Mutations in an antibody Fv directed at a profilin-like protein

The target was a profilin-like protein from Thoracicalcarea, with the sequence: MSWQDYVNKQLLATGSLRDALIMGMDGVIWARSTGLQETKPEEVQNLLASLSDGGATLEDVGGIRVAGTRYLYLAGEPGVFLSCKRAAVGLYVRQTQRVAIVALYQDPATLQQCEACVTSLCHYLGNKGF

The starting Fv, its heavy and light chains each numbered sequentially, was: VH: QVQLVQSGAEVKKPGASVKVSCKASGYTFTLYGISWVRQAPGQGLEWMGVINTAGETKYAQKLQGRVTMTTDTSTSTAYMELRSLRSDDTAVYYCARQRLFGMDVWGQGTTVTVSS VL: DIQMTQSPSSLSASVGDRVTITCRASEDISDMLSWYQQKPGKAPKLLIYAADILQTGVPSRFSGSGSGTDFTLTISSLQPEDFATYYCQQSYDGYTFGQGTKLEIK

The predicted pose of the binder on its target:
């Protein structure tokens, strides 16, 4: 299965996400949906840094930018996940040992719905050695 | 406990329609999709379709045009309607909670008999 | 649609036997295969997903293997409660089932 198939079939097809992106923990993007095509290398590096400290500095710097849009910090856990929001659009990022998944969800979809499908894919990838 | 409870048995004539309900409890209904699967007497399992958390559907090609799947989030209930019934639609109809890689919770089944 | 072919269609075995059931997909489905057990008058029960991952609560005598087009379910030491019909299912494109394999007590 290609990494793009995971985005299309295992994430977007759930109906819980507007956009999704899968990358290695080295910052190489393996697959992404249309709404995340403009994600820049510096944005990826900032996401990985924020994942590693659970978003500890994001309130001080006014959030984090993804595909040109700035999202405000809500919550995070170092080495596990990051949750941010801007208006009706939420940003959720979760990692495994080797992979990070970046997800956008939008009202009426909820953080809980987004979290459920992203966490399920992360659990599967972890069981497969990623 | 996670549970899917389906509506009762139905007897229909050819050409009629049937609508089976599937009420979920013990979990947050809106987090997962619902698949429908049927089984004719003495036969194997046949996947009919799925409805996702946004209400989008994918149906088996064999049933495209005759089946409609819906949900009512206020009552945590999924519905499957099969129209233009034929005798070979006689089967037990199951709903199942659709997880990423499998159907982990199943309803008890609803027997639909189509006889002339 | 992706076609799933199981073999054998039925088999007889004794308690304690090692049992192997196979499933073949009409095209490459990666590891997107699950196995279900169904007893008469009951709904199916998920045993294995993603070809080789055991569902919570399923005994360790059940195992799965395979990737691509050829998949195997193995029961290492058959127990009396394992007599049932077993189905494979692909989840790569749609969710089509195999025809089933009926496992009977000898």
């Amino acid at each position: 299965m290609s990494w793009q198939d995971y985005v299309n079939k295992q994430l977007l097809a759930t109906g819980s996400l507007r956009d999704a992106l899968i990358m290695g923990m080295d910052g190489v993007i393996w697959a992404r949906s249309t709404g995340l095509q403009e994600t820049k290398p510096e944005e990826v590096q900032n996401l990985l840094a924020s994942l590693s400290d659970g978003g500890a500095t994001l309130e001080d710097v006014g959030g984090i930018r993804v595909a040109g849009t700035r999202y405000l910090y809500l919550a995070g856990e170092p080495g596990v996940f990051l949750s941010c929001k801007r208006a009706a659009v939420g940003l959720y990022v979760r990692q495994t040992q080797r992979v990070a998944i970046v997800a956008l969800y939008q009202d009426p979809a909820t953080l809980q719905q987004c979290e459920a499908c992203v966490t399920s894919l992360c659990h599967y990838l972890g069981n497969k050695g990623f | 406990q996670v549970q899917l409870v389906q509506s009762g048995a139905e007897v229909k004539k050819p050409g009629a329609s049937v609508k089976v309900s599937c009420k979920a409890s013990g979990y947050t209904f809106t987090l997962y999709g619902i698949s429908w699967v049927r089984q004719a007497p003495g036969q194997g399992l046949e996947w009919m379709g799925v409805i996702n958390t946004a209400g989008e559907t994918k149906y088996a090609q064999k049933l495209q045009g005759r089946v409609t799947m819906t949900t009512d989030t206020s009552t945590s209930t999924a519905y499957m309607e099969l129209r233009s019934l034929r005798s070979d639609d006689t089967a037990v109809y199951y709903c199942a909670r659709q997880r990423l890689f499998g159907m982990d919770v199943w309803g008890q089944g609803t027997t639909v008999t189509v006889s002339s | 649609d992706i076609q799933m072919t199981q073999s054998p269609s039925s088999l007889s075995a004794s308690v304690g036997d090692r049992v192997t059931i196979t499933c073949r997909a009409s095209e490459d489905i990666s590891d997107m295969l699950s196995w279900y057990q169904q007893k008469p008058g009951k709904a199916p029960k998920l045993l294995i997903y993603a070809a080789d991952i055991l569902q919570t609560g399923v005994p360790s005598r059940f195992s799965g293997s395979g990737s691509g087009t050829d998949f195997t379910l193995t029961i290492s030491s058959l127990q009396p409660e394992d007599f049932a019909t077993y189905y494979c299912q692909q989840s790569y494109d749609g969710y089509t089932f195999g025809q089933g394999t009926k496992l009977e007590i000898k």

Every structure and binding outcome described here comes from computational prediction, and none from measurement.

1. The light-chain mutation S30G, in CDR-L1, improved predicted binding. Ser30 had rested against the target's N-terminal Met1 and made a hydrogen bond to its backbone, whereas Gly30 only grazed that residue. Losing a hydrogen bond does not explain a gain. Glycine allows backbone conformations that other residues resist, so the loop may have settled more comfortably. This variant became the working design.

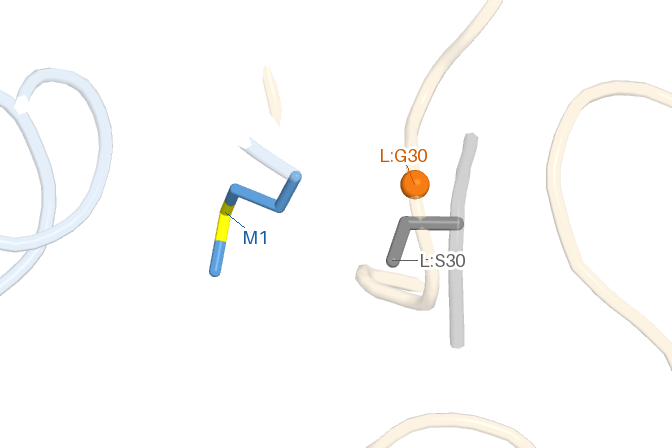
Light S30G is shown beside target Met1, with the old side chain in gray, the new one in orange and the target in blue. Only one of the repeated predictions is pictured each time, with dashes for its possible hydrogen bonds; the text counts only contacts that most of the models share.

2. With F101N in the heavy chain, predicted binding was sharply reduced. Phe101, in CDR-H3, had laid its ring against Gln10 and Tyr124, which belong to two helical segments of the target. The asparagine variant could not be placed on the target with confidence. A small, polar amide probably could not replace the broad nonpolar face of the ring, and the mutation was dropped.

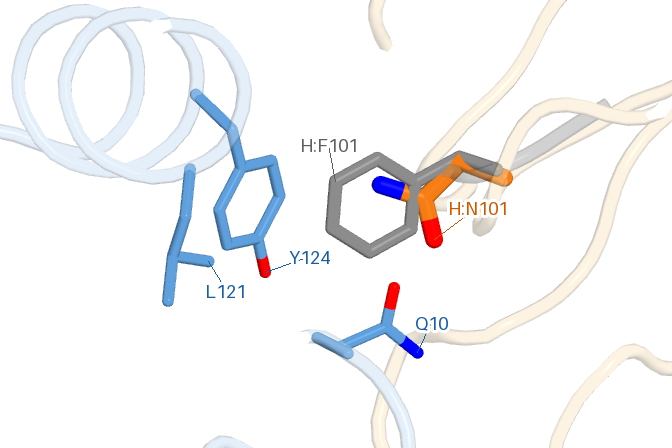
Heavy F101N is overlaid on the earlier design's pose, near target Gln10, Leu121 and Tyr124.

3. Heavy A54N, in CDR-H2, reduced predicted binding. Asn54 lay against Gly15 in a target loop, as the alanine had, but the neighboring heavy Thr53 lost hydrogen bonds to the backbone of target Thr14 and Ser16. Glycine offers no side chain for an amide to pair with, so a polar group may have been poorly satisfied here. The working design kept its alanine.

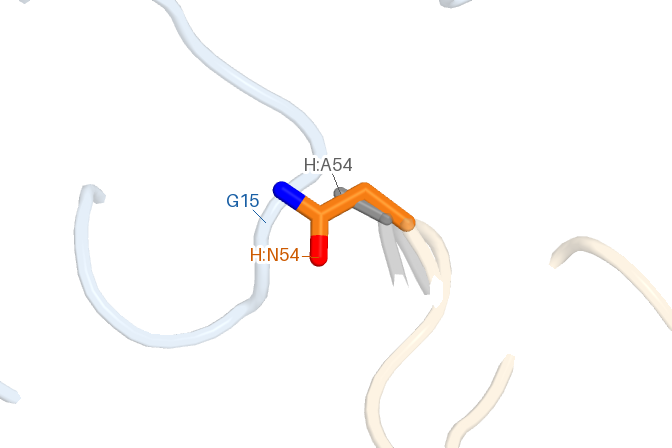
Heavy A54N is seen next to Gly15 of the target.

4. Predicted binding was essentially unchanged by heavy T53V, also in CDR-H2. Thr53 had formed hydrogen bonds with target Thr14 and Ser16. Valine, which has nearly the same shape but no hydroxyl, preserved the bond between its own backbone and that of Thr14, and otherwise leaned on Gly15 and Ser16. Nonpolar contact apparently made up for the missing polar bonds. With nothing gained, threonine stayed.

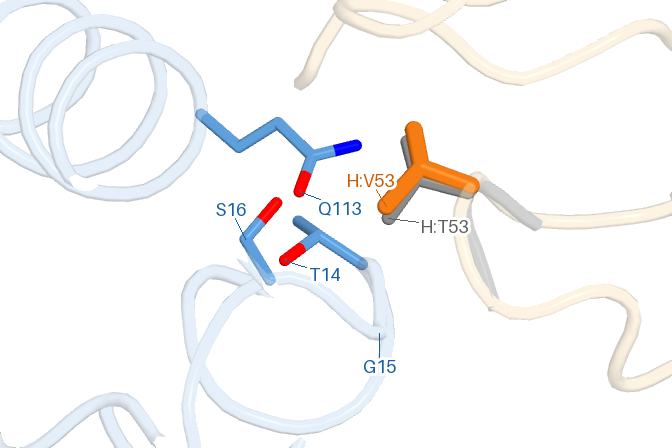
Heavy T53V appears with target Thr14, Gly15, Ser16 and Gln113.

5. The heavy F101W variant showed reduced predicted binding. Where phenylalanine had fitted against target Gln10 and Tyr124, tryptophan found no lasting contact. Its double ring was probably too large to sit in the same way, which suggested that aromatic character alone was not enough. It was not adopted.

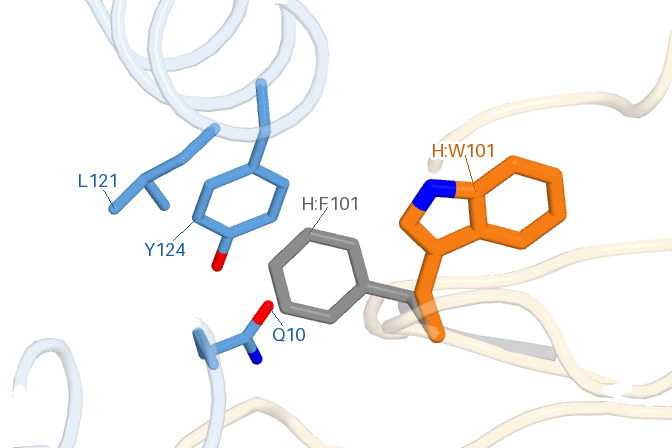
Heavy F101W is drawn with target Gln10, Leu121 and Tyr124.

6. Heavy F101Y greatly reduced predicted binding. Tyrosine adds only a hydroxyl to the ring that had touched target Gln10 and Tyr124, yet the modelled complex no longer had a dependable arrangement. One reading is that the tip of the ring faced a confined, nonpolar space, where a hydroxyl would need extra room and would shed water without finding a partner. Phenylalanine was retained.

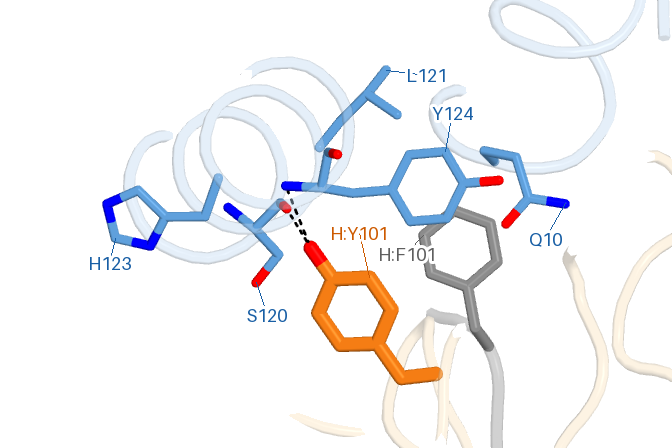
Heavy F101Y is shown among target Gln10, Ser120, Leu121, His123 and Tyr124.

7. A large reduction in predicted binding followed heavy F101V. Valine is nonpolar, but it is short and branches close to the backbone, so it probably could not span target Gln10 and Tyr124 as the ring had. Its complex could not be modelled reliably, and it was set aside. Taken together, the replacements pointed to a need for phenylalanine's particular size and shape.

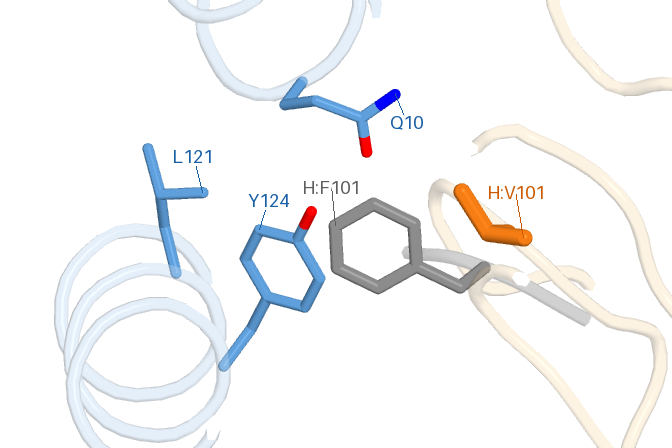
Heavy F101V is superimposed on the earlier pose, with target Gln10, Leu121 and Tyr124.

8. Light D93K, in CDR-L3, reduced predicted binding severely. Asp93 had only brushed target Lys9, and the new lysine held no steady contact with the target. Charges act beyond touching distance, however, so the reversal may have turned attraction to Lys9 into repulsion. The aspartate remained.

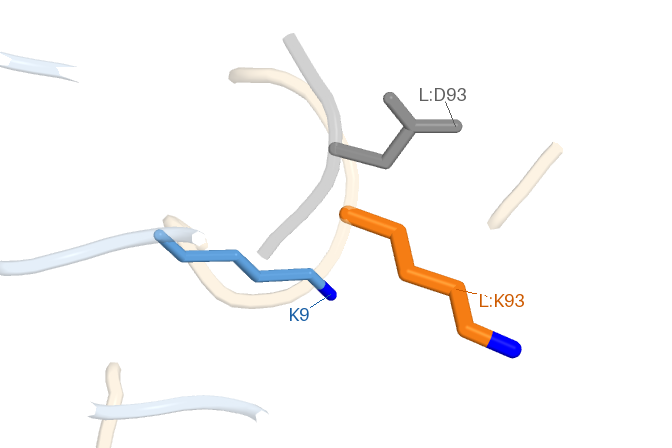
Light D93K is pictured with Lys9 of the target.

9. When light I53Q was introduced in CDR-L2, predicted binding was greatly reduced. Ile53 had packed against Asn127 and Lys128, in the helix near the target's C-terminus. With glutamine, the placement of the Fv became uncertain. Polar residues such as lysine still present hydrocarbon surface, which a nonpolar side chain probably covered better than an amide could. The mutation was discarded.

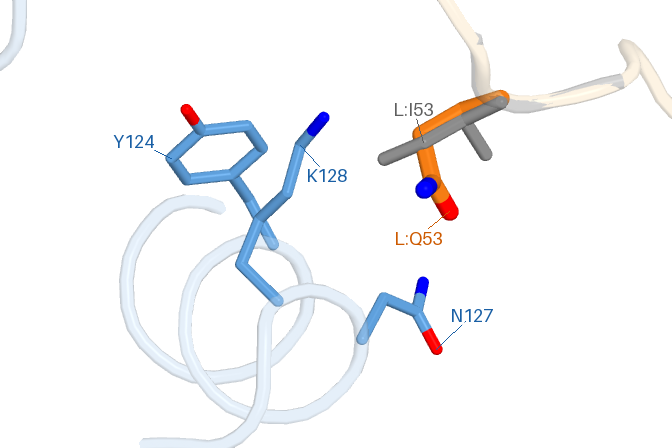
Light I53Q is laid onto the earlier pose beside target Tyr124, Asn127 and Lys128.

10. Light I53L left predicted binding about the same. Leucine took over both contacts with target Asn127 and Lys128, although heavy Phe101 no longer rested on target Gln10. Set beside the glutamine result, this suggested that nonpolar character mattered more here than exact branching. The working design continued with isoleucine.

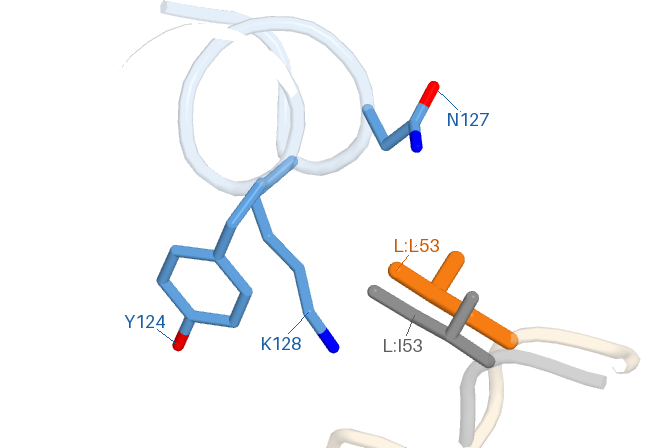
Light I53L is shown with target Tyr124, Asn127 and Lys128.

11. Predicted binding was improved by light S91D, in CDR-L3. Both serine and aspartate made only glancing contact with target Gln10, and the differences appeared farther along the loop. Light Asp93 gained a salt bridge to target Lys9, while light Tyr92 gave up a backbone hydrogen bond to the same residue. The mutation may have acted indirectly, by adjusting the loop or adding negative charge near the lysine. It joined S30G in the working design.

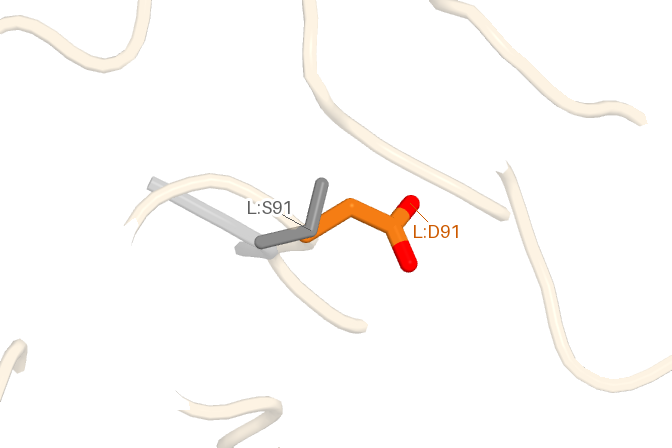
Light S91D is shown with no target residue close enough to be drawn.

12. Heavy T53L caused a steep reduction in predicted binding. Leucine kept the backbone hydrogen bond to target Thr14, lost threonine's other hydrogen bonds, and pressed against Ser16 and Gln113. Valine had also lacked the hydroxyl and had been tolerated, so the likelier cause was leucine's greater length and different branching, which may have crowded this spot. It was not kept.

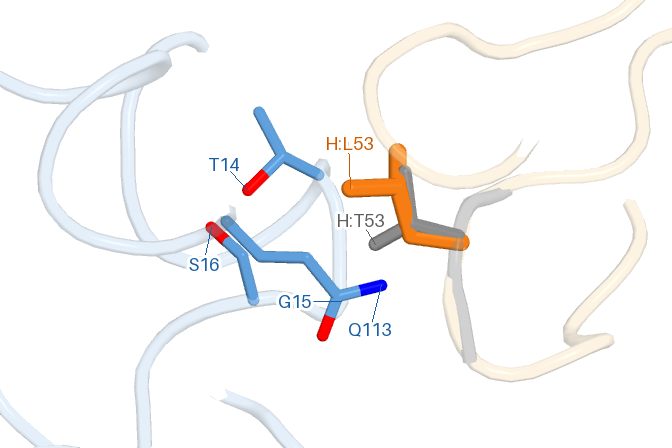
Heavy T53L is drawn near target Thr14, Gly15, Ser16 and Gln113.

13. In the light M32T variant, predicted binding was strongly reduced. Met32, in CDR-L1, had reached target Met1, Tyr6 and Gln10, while threonine maintained none of these contacts. The Fv shifted on the target, light Asp31 lost its packing against Tyr124, light Tyr92 came away from Met1, and heavy Thr53 lost a hydrogen bond to the Ser16 backbone. The long, flexible methionine seemed to steady the wider interface, and it stayed in the working design.

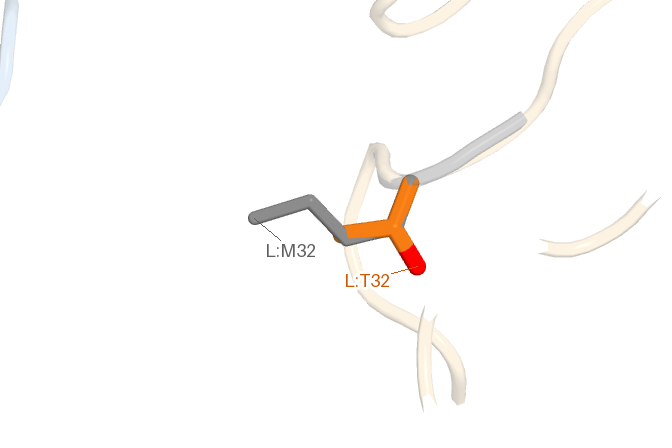
Light M32T is shown with the old binder laid onto the new pose and no target residue near enough to draw.

14. The combination heavy L31T + heavy F101Y + light D28K greatly reduced predicted binding. Heavy Leu31, in CDR-H1, had covered target Gln112, Gln113 and Ala116, and heavy Phe101 had met Gln10, Leu121 and Tyr124. Light Asp28, in CDR-L1, had scarcely reached Met1. No trustworthy complex emerged for the variant. F101Y had been very damaging alone and could account for the result, so the effects of the other two mutations remained unknown. None was carried forward.

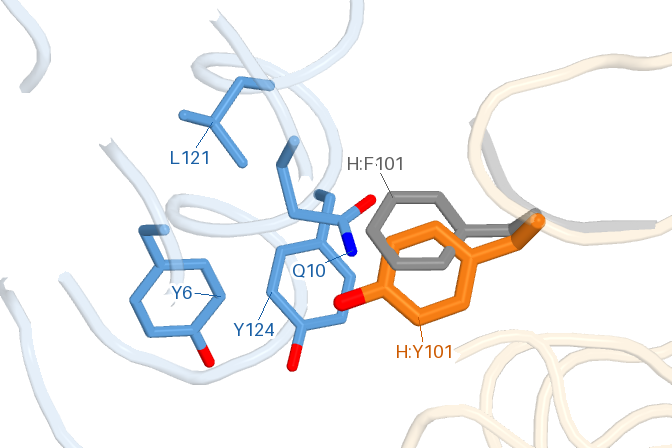
Heavy F101Y from this variant is overlaid on the earlier pose, with target Tyr6, Gln10, Leu121 and Tyr124.

15. The combination heavy T28K + heavy A54V + light D31S improved predicted binding. In CDR-H1, Thr28 had hardly touched target Gln112, whereas the longer Lys28 lay along it and formed a hydrogen bond. Heavy Val54 preserved the contact with Gly15 and, unlike the earlier asparagine, kept it nonpolar. Light Ser31, in CDR-L1, gave up aspartate's salt bridge to Lys128, but packed against Tyr124 and Lys128 and made a backbone hydrogen bond with Tyr124. Elsewhere, new hydrogen bonds linked heavy Asn52 to the Thr14 backbone, light Asp28 to the Met1 backbone and light Tyr92 to Lys9. Heavy Leu31 left Ala116, and heavy Thr53 lost the same two bonds as with A54N, so their loss alone probably did not explain that earlier result. No single mutation could be credited, and all three entered the working design.

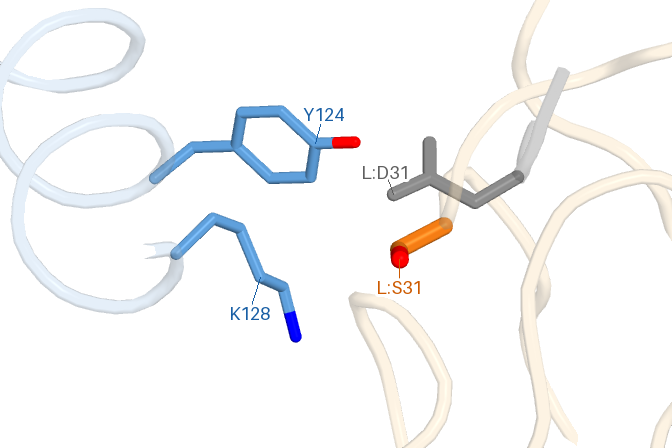
Light D31S from this variant appears with target Tyr124 and Lys128.

16. Light D52Q, in CDR-L2, brought a large reduction in predicted binding. Asp52 had formed a salt bridge with target Lys128, and with neutral glutamine the Fv had no well-defined position. After D31S, Asp52 was this lysine's only salt-bridge partner in the Fv, which may have made its charge especially valuable. The aspartate was retained.

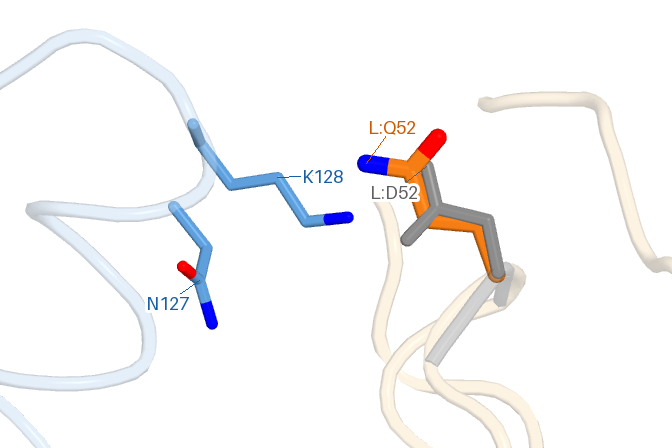
Light D52Q is superimposed on the earlier pose near target Asn127 and Lys128.

17. Predicted binding was reduced by heavy T30W, in CDR-H1. Tryptophan preserved the backbone hydrogen bond that Thr30 had made with target Gln113 and added packing against the same residue. These contacts did not explain the decline, although much of the large ring may have been left exposed to water. The working design kept threonine.

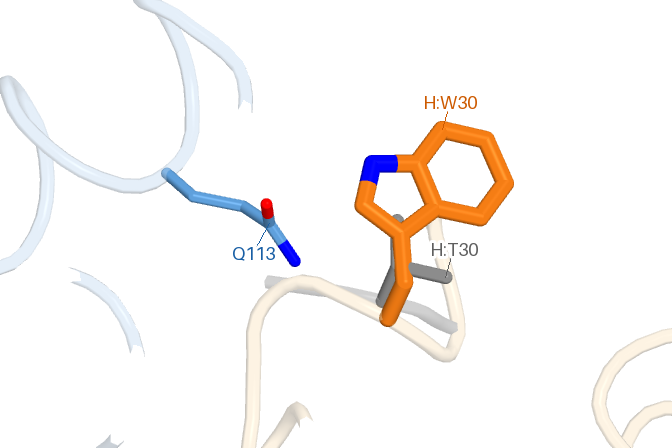
Heavy T30W is shown beside Gln113 of the target.

The best design overall was variant 15, which carried heavy T28K + A54V and light S30G + D31S + S91D. Its predicted binding was greatly improved over the starting Fv, and its interface was modelled with confidence.

Its sequence was: VH: QVQLVQSGAEVKKPGASVKVSCKASGYKFTLYGISWVRQAPGQGLEWMGVINTVGETKYAQKLQGRVTMTTDTSTSTAYMELRSLRSDDTAVYYCARQRLFGMDVWGQGTTVTVSS VL: DIQMTQSPSSLSASVGDRVTITCRASEDIGSMLSWYQQKPGKAPKLLIYAADILQTGVPSRFSGSGSGTDFTLTISSLQPEDFATYYCQQDYDGYTFGQGTKLEIK

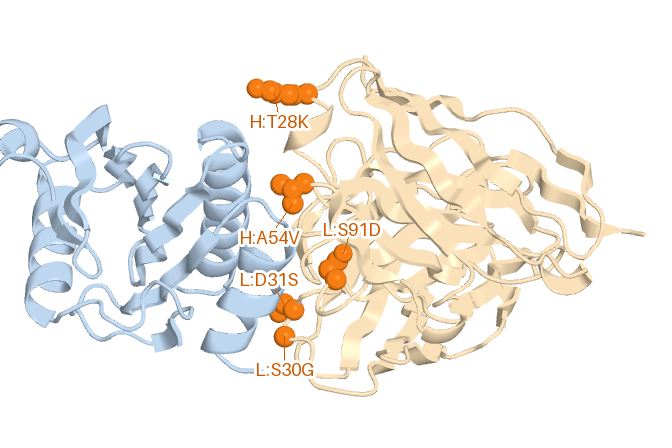
The whole final complex is shown with the target in pale blue, the Fv in pale orange and the side chains that differ from the start as orange spheres.

For this target, the predictions favored a closely fitted nonpolar center around Gln10 and Tyr124. It called for phenylalanine at heavy 101 and the reach of methionine at light 32, with heavy Leu100 alongside, though that position was never varied. Around the center, they favored aspartate at light 52 for target Lys128, aspartate at light 93 for target Lys9, and isoleucine or leucine at light 53 near target Asn127. The target loop at Gly15 and Ser16 suited compact side chains, threonine or valine at heavy 53 and alanine or valine at heavy 54. Light Gly30 and Asp91 each helped with little direct contact, while heavy Lys28, heavy Val54 and light Ser31 were supported only as a set. The predictions argued against every tested replacement of heavy Phe101, a short side chain at light 32, neutralizing light Asp52 or reversing the charge of light Asp93, amides at light 53 or heavy 54, and added bulk at heavy 30 or 53.